Student: The target is an octanoyltransferase from Verrucomicrobiota: MSTLCKLAIVDWGNTSYAEAFNRQIQLVEQRLAGVVPDTLVFTEHNPVYTIGKRKDAAQNLLLNNEQLAKQGIEVFQTNRGGDITYHGPGQCVGYPIIDLNSKRDLHRYLRDLEEVIIRTLKRFGLNATRREGKTGIWIEDRKIAAIGVAVKRWVTYHGFALNVNNDLTPFSGIIPCGIPITEGKVTSLKQETSQAHDMEAVKTLLESEFAKTFVD

The starting minibinder has 67 residues: MIRRKDLRLVFLLRDPETGEEVYIEIDPGEPLEDALEEVRSVIPPEFAERADRAVREFFALADALDR

The two are predicted to dock like this:
């Protein structure tokens, strides 16, 4: 069989972050045990701020418990790299569970994830870029996607979040630590194209670019 | 109460080009030699001995907790 048949695409629909975190751990263990292939998971999350492992990341949450409850936004401490970020309905979250043992290069993996997103956005007429010293994928000074990953025994988990149709207002409730020029400027595919997009169409394009990049 | 299997040793790698971070997790359920190889493959060679020592000390701590 060709190596293309060794990538599974799974859509979890709408999940809580806690549920999705537990399912990722199960997939990592299954991949380590050799009972599942490399897998790209798509999901959307109920509104949540996730706090990564960067020092003092929790201090960048600007909302108190009463404000969080009124807005229906959960808070979850997680084990990915990076600072605090937001997930919510209309944001396309991708969790690649990829065994890197055949090619142990974390820098290459990060570049490949970035490229998948950049190429996908080009299919919508957008010229997205990396920015030196700034995480994620950008259209000029506006961040459209976030990347944060973890690795266990060379199997990846966590991944990327692409703003498609989601409400961007919750991003004003957080400040990335140590970045004075973040501007808080975020954007989405909807904002950049002035129209909402079919999430299934976006996932189909992400899947296509992912397969082109990670096929060996 | 913390058990051996609840311990984790974490390396946080920051990509110098973009600042993207990768969280690498080692648990004491891994064979020691596999954990050493995993860390050596990502840590610059000039720090290999220090990294090896950190991994070995982590496993020794985990063993001590599991008495």
């Amino acid at each position: 069989m060709s190596t293309l048949c060794k990538l599974a695409i799974v859509d979890w629909g709408n999940t809580s972050y806690a549920e999705a975190f537990n399912r990722q751990i199960q997939l990592v263990e299954q991949r380590l045990a050799g009972v599942v292939p490399d897998t790209l998971v798509f999901t959307e999350h109920n509104p949540v701020y996730t706090i990564g492992k960067r020092k003092d990341a929790a201090q960048n949450l600007l909302l108190n418990n009463e404000q969080l409850a009124k807005q229906g936004i959960e808070v979850f401490q997680t084990n990915r790299g990076g600072d605090i970020t937001y997930h919510g309905p209309g944001q396309c979250v991708g969790y690649p569970i990829i065994d890197l043992n055949s090619k142990r290069d974390l820098h290459r993996y990060l570049r490949d994830l970035e490229e998948v997103i950049i190429r996908t956005l080009k299919r919508f007429g957008l010229n997205a870029t990396r920015r030196e010293g700034k995480t994620g994928i950008w259209i000029e000074d506006r961040k459209i996607a976030a990347i944060g990953v973890a690795v266990k025994r060379w199997v990846t988990y966590h991944g990327f979040a692409l703003n498609v149709n989601n409400d961007l207002t919750p991003f004003s409730g957080i400040i990335p630590c140590g970045i004075p020029i973040t501007e808080g400027k975020v954007t989405s595919l909807k904002q950049e194209t002035s129209q909402a997009h079919d999430m299934e169409a976006v996932k189909t394009l992400l899947e296509s670019e992912f397969a082109k990049t990670f096929v060996d | 109460m913390i058990r051996r299997k609840d311990l984790r040793l974490v390396f946080l790698l920051r990509d110098p080009e973009t600042g993207e971070e990768v969280y690498i997790e080692i648990d004491p359920g891994e064979p020691l030699e596999d954990a050493l190889e995993e860390v050596r493959s990502v840590i610059p060679p000039e720090f290999a001995e220090r990294a090896d020592r950190a991994v070995r000390e982590f496993f020794a701590l985990a063993d001590a907790l599991d008495r």

What is the site like?

Tutor: The binder's second strand pairs with target V149 and V151. Nearby, the target offers hydrophobic L106, L110 and W154, and positive R54, R104, R111, K152 and R153. All structures and outcomes here are computed, not measured.

Student: Binder E25 pairs backbones with target V151, and V42 rests against target L106. Is E25M/V42T a stronger or weaker candidate?

Tutor: Far weaker, by prediction, with no reliable pose. Losing an acid near target K152 or putting a hydroxyl beside L106 might be responsible.

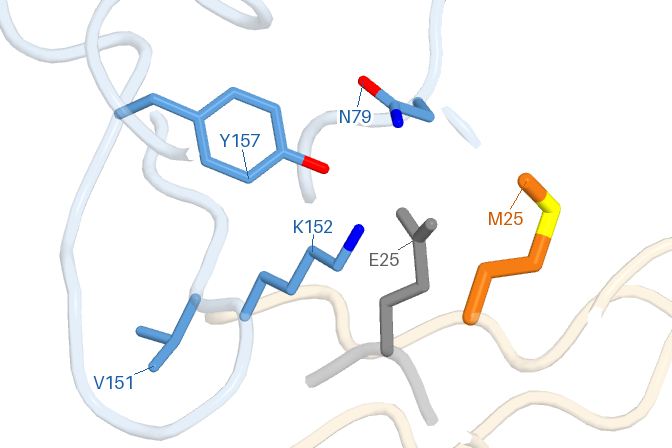
E25M near target V151 and K152, with the old side chain gray, the new orange and the target blue. Each close-up shows one of several predicted models, with close polar atoms joined by dashes; the discussion ignores those that don't recur across predictions.

Student: Binder L12 grazes target G81, and S41 touches target W154. What affinity change is expected for L12H/S41N?

Tutor: An increase, making this the baseline. H12 settles against G81, while N41 hydrogen-bonds to the backbone of target R104 and L106, probably helped by its longer reach. Either mutation could contribute.

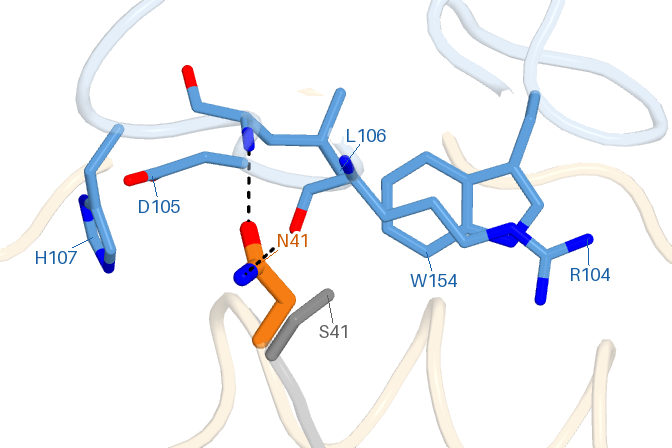
S41N near target R104, L106 and W154, with the old binder overlaid on the new pose.

Student: Binder D15 salt-bridges target R111, E21 contacts target G82 and D83, and E38 meets target W154. Is D15L/E21K/E38D a good or bad idea?

Tutor: Bad; predicted binding drops sharply, and no convincing pose emerges. Removing two acids probably suits this positive site poorly.

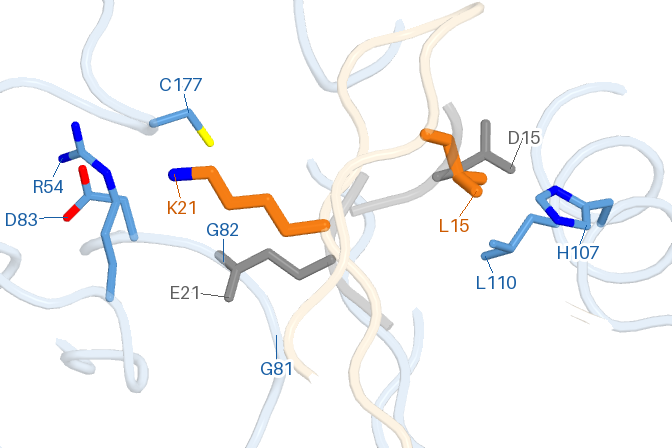
E21K and D15L near target R54, G82 and H107.

Student: Binder E17, E25 and E37 salt-bridge target R111, K152 and R104, respectively. Evaluate E17Y/E25Y/E37W.

Tutor: Computed affinity decreases greatly, leaving the placement uncertain. Bulky aromatics cannot replace those charge pairs, which may explain it.

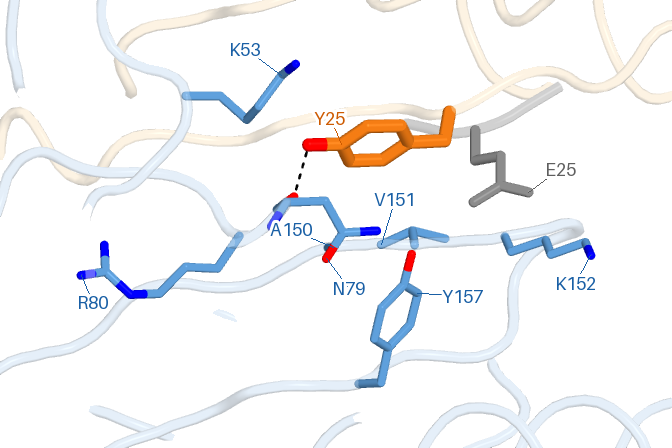
E25Y near target R80, K152 and Y157.

Student: Binder E17 pairs with target R111, and N41 bonds to target backbone. Would E17K/N41S compromise the hold?

Tutor: Yes, the modelled hold loosens. K17 trades the salt bridge for a backbone bond to target G133, and S41 scarcely reaches its neighbors, perhaps being too short.

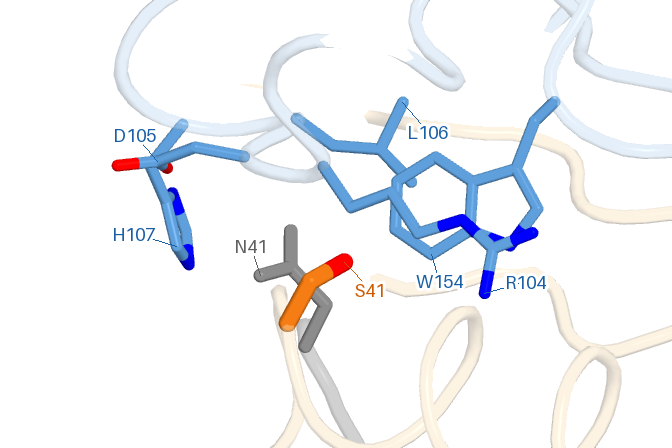
N41S near target R104, L106 and W154.

Student: Binder E17 and E20 both salt-bridge target R111, and loop residue E30 touches target R153. Is E17K/E20D/E30F stronger or weaker?

Tutor: Stronger, the prediction suggests, so it becomes the baseline. D20 keeps the bridge and meets target L110, while F30 lies against R153, plausibly a cation–pi pairing. K17 again bonds to target G133, casting suspicion on N41S in the previous mutant.

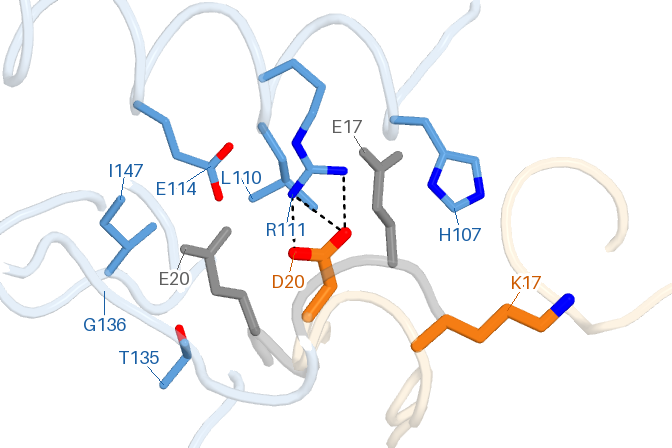
E20D and E17K near target L110, R111 and E114.

Student: Binder D20 pairs with target R111, while E21 and N41 bond to the backbone of target G82 and L106. What change is expected for D20L/E21R/N41Y?

Tutor: A large decrease in affinity, without a dependable pose. Lost acids and crowding by tyrosine are both plausible causes.

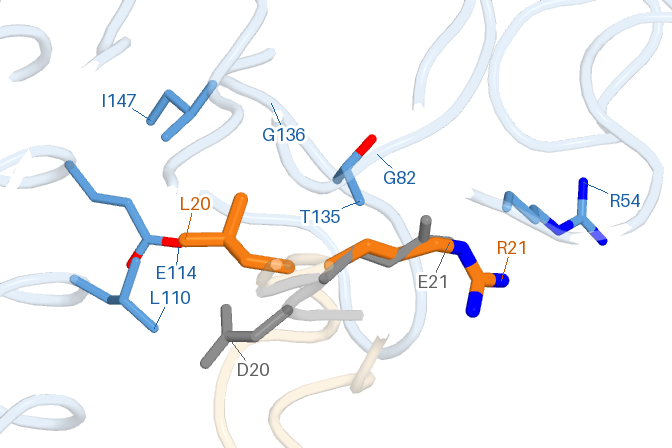
E21R and D20L near target R54, G82 and L110.

Student: Binder H12 touches target K53 and R54, D20 bridges to target R111, and E38 bonds to target W154's backbone. H12N/D20M/E38D: good idea or bad?

Tutor: Bad; computed binding plunges, and the pose is unresolved. Methionine cannot form the bridge, and the shorter D38 may miss its hydrogen bond.

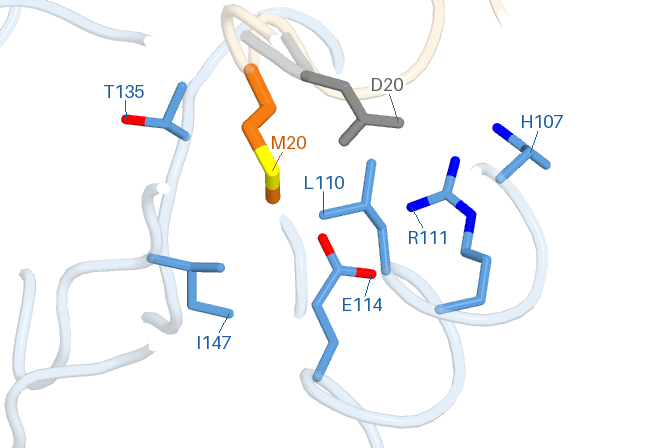
D20M near target L110, R111 and E114.

Student: Binder H12 lies against target K53, R54 and G81, F30 against target R153, and N41 bonds to target L106. Evaluate H12Y/F30Q/N41S.

Tutor: Predicted affinity decreases. Y12 adds a bond to target G82's backbone and Q30 still touches R153, but S41 loses the L106 bond, again suggesting asparagine fits better.

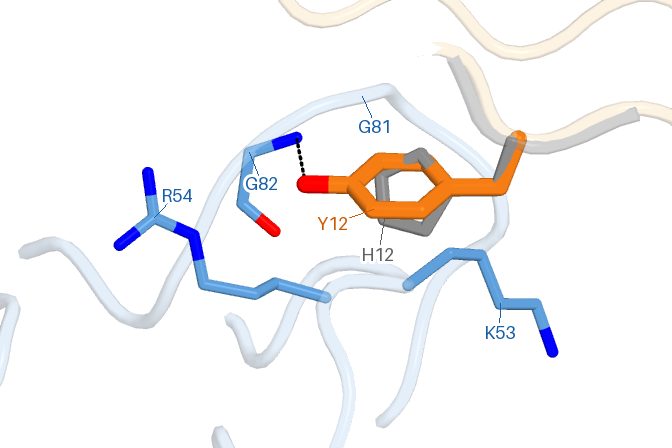
H12Y near target K53, R54 and G82.

Student: Binder E21 bonds to target G82, while helix residues E37 and E38 engage target R104 and W154. Would E21F/E37D/E38D compromise the hold?

Tutor: Yes, severely in the prediction, which finds no trustworthy pose. Phenylalanine cannot make glutamate's hydrogen bond, and the aspartates may fall short.

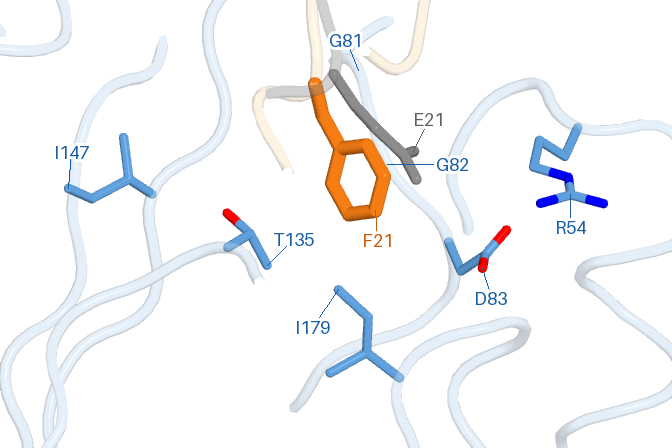
E21F near target R54, G81 and G82.

Student: Binder V22 touches target V149, D27 salt-bridges target R153, and V42 meets target L106. Is V22M/D27E/V42K stronger or weaker?

Tutor: Much weaker, as modelled. Yet M22 adds target L106 and L110, E27 switches to target K152, and K42 contacts target L106 and H107. Burying lysine's charge might outweigh the extra packing.

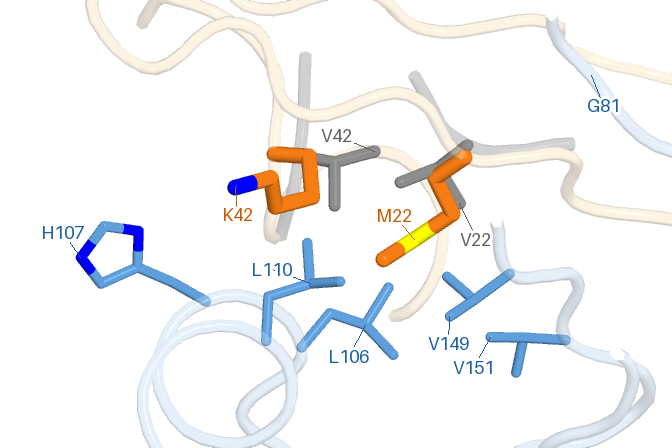
V22M and V42K near target L106, H107 and V149.

Student: Binder D15 skims target H107, and E25 pairs backbones with target V151. What is expected for D15P/E25P?

Tutor: A steep fall in affinity. P15 has no lasting contact, and P25 loses the backbone bond. Proline lacks an amide hydrogen, so it probably disrupts strand pairing.

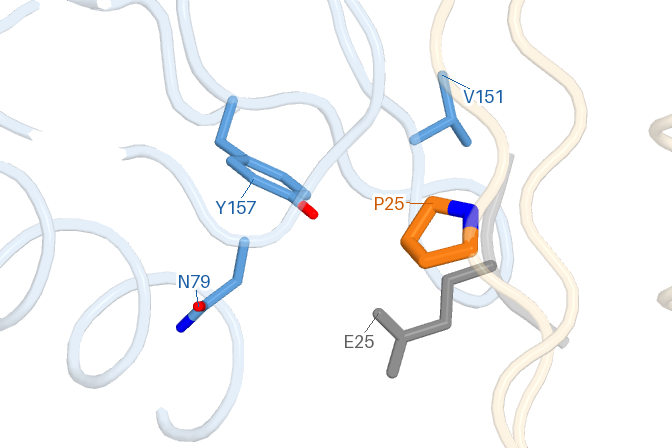
E25P near target V151 and Y157.

Student: Binder E21 nestles against target G81 and G82, and E37 salt-bridges target R104. Is E21S/E37A a good or bad idea?

Tutor: Bad; predicted binding drops. S21 retains the hydrogen bond to G82, but A37 hardly reaches target R104 or W154, so the lost bridge may matter.

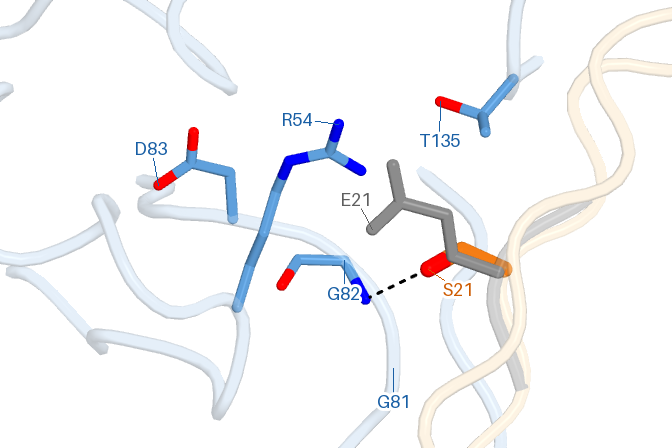
E21S near target G81 and G82.

Student: Binder D20 and D27 salt-bridge target R111 and R153, and Y23 contacts target K53, N79, R80 and A150. Evaluate D20N/Y23Q/D27N.

Tutor: Modelled affinity decreases sharply. N20 bonds to target E114, and Q23 keeps the strand pairing and bonds to target Y157. That apparently cannot repay two lost bridges and reduced packing.

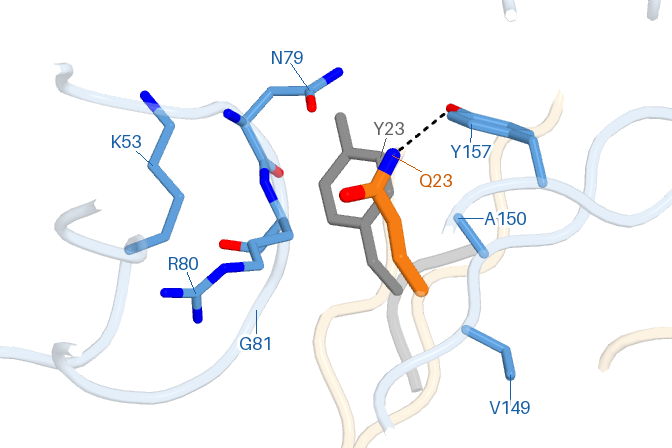
Y23Q near target K53, N79, R80 and Y157.

Student: Binder V42 touches target L106, while I2 and I43 have no consistent partners. Would I2K/V42A/I43A compromise the hold?

Tutor: Unlikely; the predicted hold tightens, and this mutant becomes the baseline. A42 only brushes L106, K2 and A43 remain unengaged, and binder D20 gains a bond to target H107. These contacts don't clearly explain the gain.

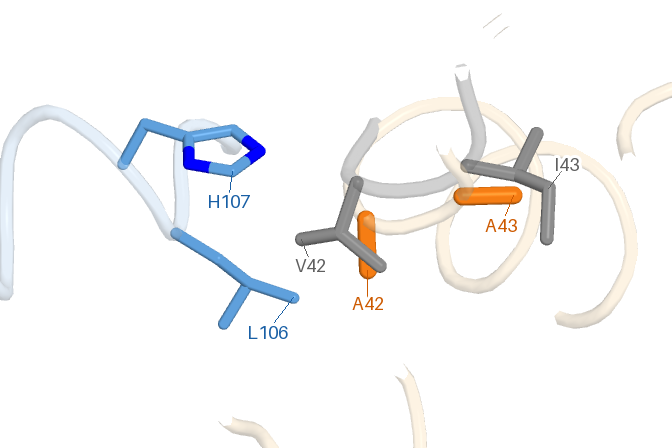
V42A and I43A near target L106 and H107.

Student: Binder H12 bonds to the backbone of target K53 and R54, E21 salt-bridges R54, and V22 meets target V149. Is H12L/E21P/V22E stronger or weaker?

Tutor: Far weaker, by prediction, with no settled pose. Leucine cannot make histidine's bonds, proline may distort the strand, and glutamate probably suits that hydrophobic patch poorly.

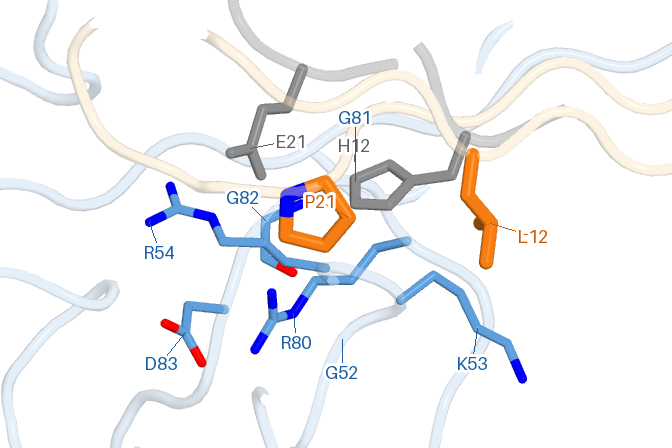
E21P and H12L near target K53, R54 and G82, with the mutant overlaid on the earlier design's pose.

Student: Binder D27 and G29 engage target R153, and A42 grazes target L106. What affinity change is expected for D27W/G29W/A42T?

Tutor: A large decrease. T42 gains contact with target L106 and H107, but both links to R153 vanish, perhaps because the loop cannot accommodate tryptophans.

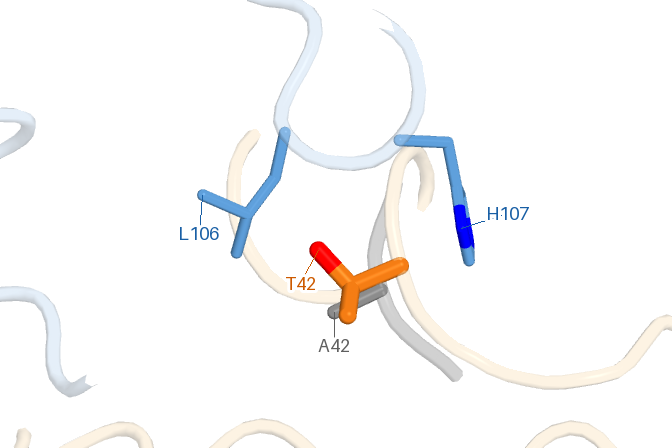
A42T near target L106 and H107.

Student: Binder F30 touches target R153 and W154, D34 salt-bridges target R104, and E38 bonds to W154. F30I/D34K/E38P: good idea or bad?

Tutor: Bad; computed binding drops. I30 loses W154, K34 faces the like-charged R104, and P38 loses the hydrogen bond and may bend the helix.

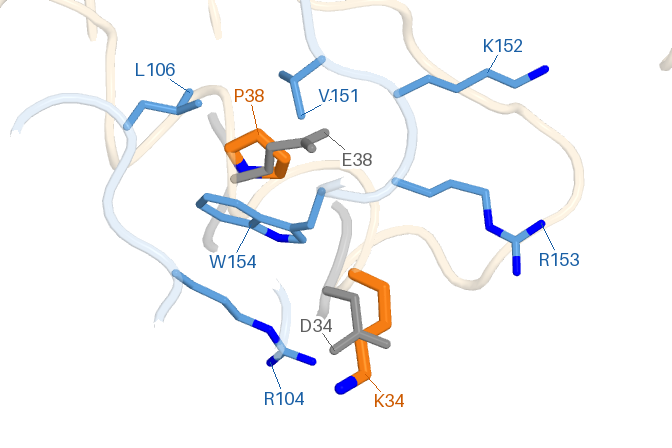
E38P and D34K near target R104 and W154.

Student: Which design comes out best?

Tutor: The one carrying I2K/L12H/E17K/E20D/E30F/S41N/V42A/I43A, predicted to bind far better than the start, with a confidently modelled interface: MKRRKDLRLVFHLRDPKTGDEVYIEIDPGFPLEDALEEVRNAAPPEFAERADRAVREFFALADALDR

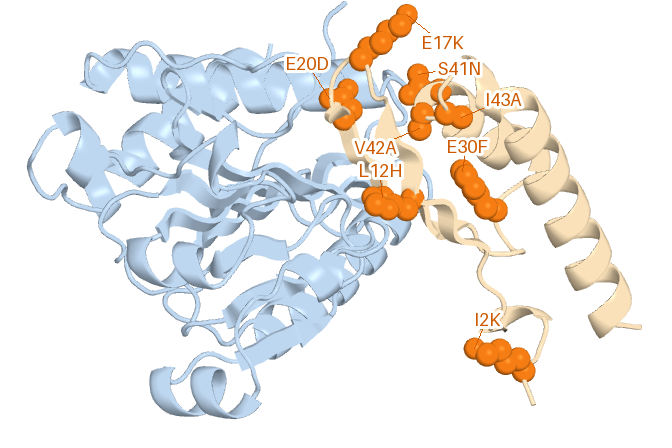
The final complex, with the target pale blue, the binder pale orange and side chains changed from the start as orange spheres.

Student: What does this target want from a binder?

Tutor: The mutations come in groups, so individual roles are inferred. The predictions favor a strand paired with target V149 and V151, carrying hydrophobic V22 and aromatic Y23. Around it they favor acids: binder D20, E21, E25 and D27 face target R111, R54, K152 and R153, respectively, while D34 and E37 share target R104.

They also favor binder H12, E38 and N41 for hydrogen bonds to target backbone, aromatic F30 against target R153 and W154, and a small alanine at binder position 42. They disfavor neutralizing or reversing those acids, shortening residues 38 or 41, bulky groups at 27 and 29, and proline in the pairing strand.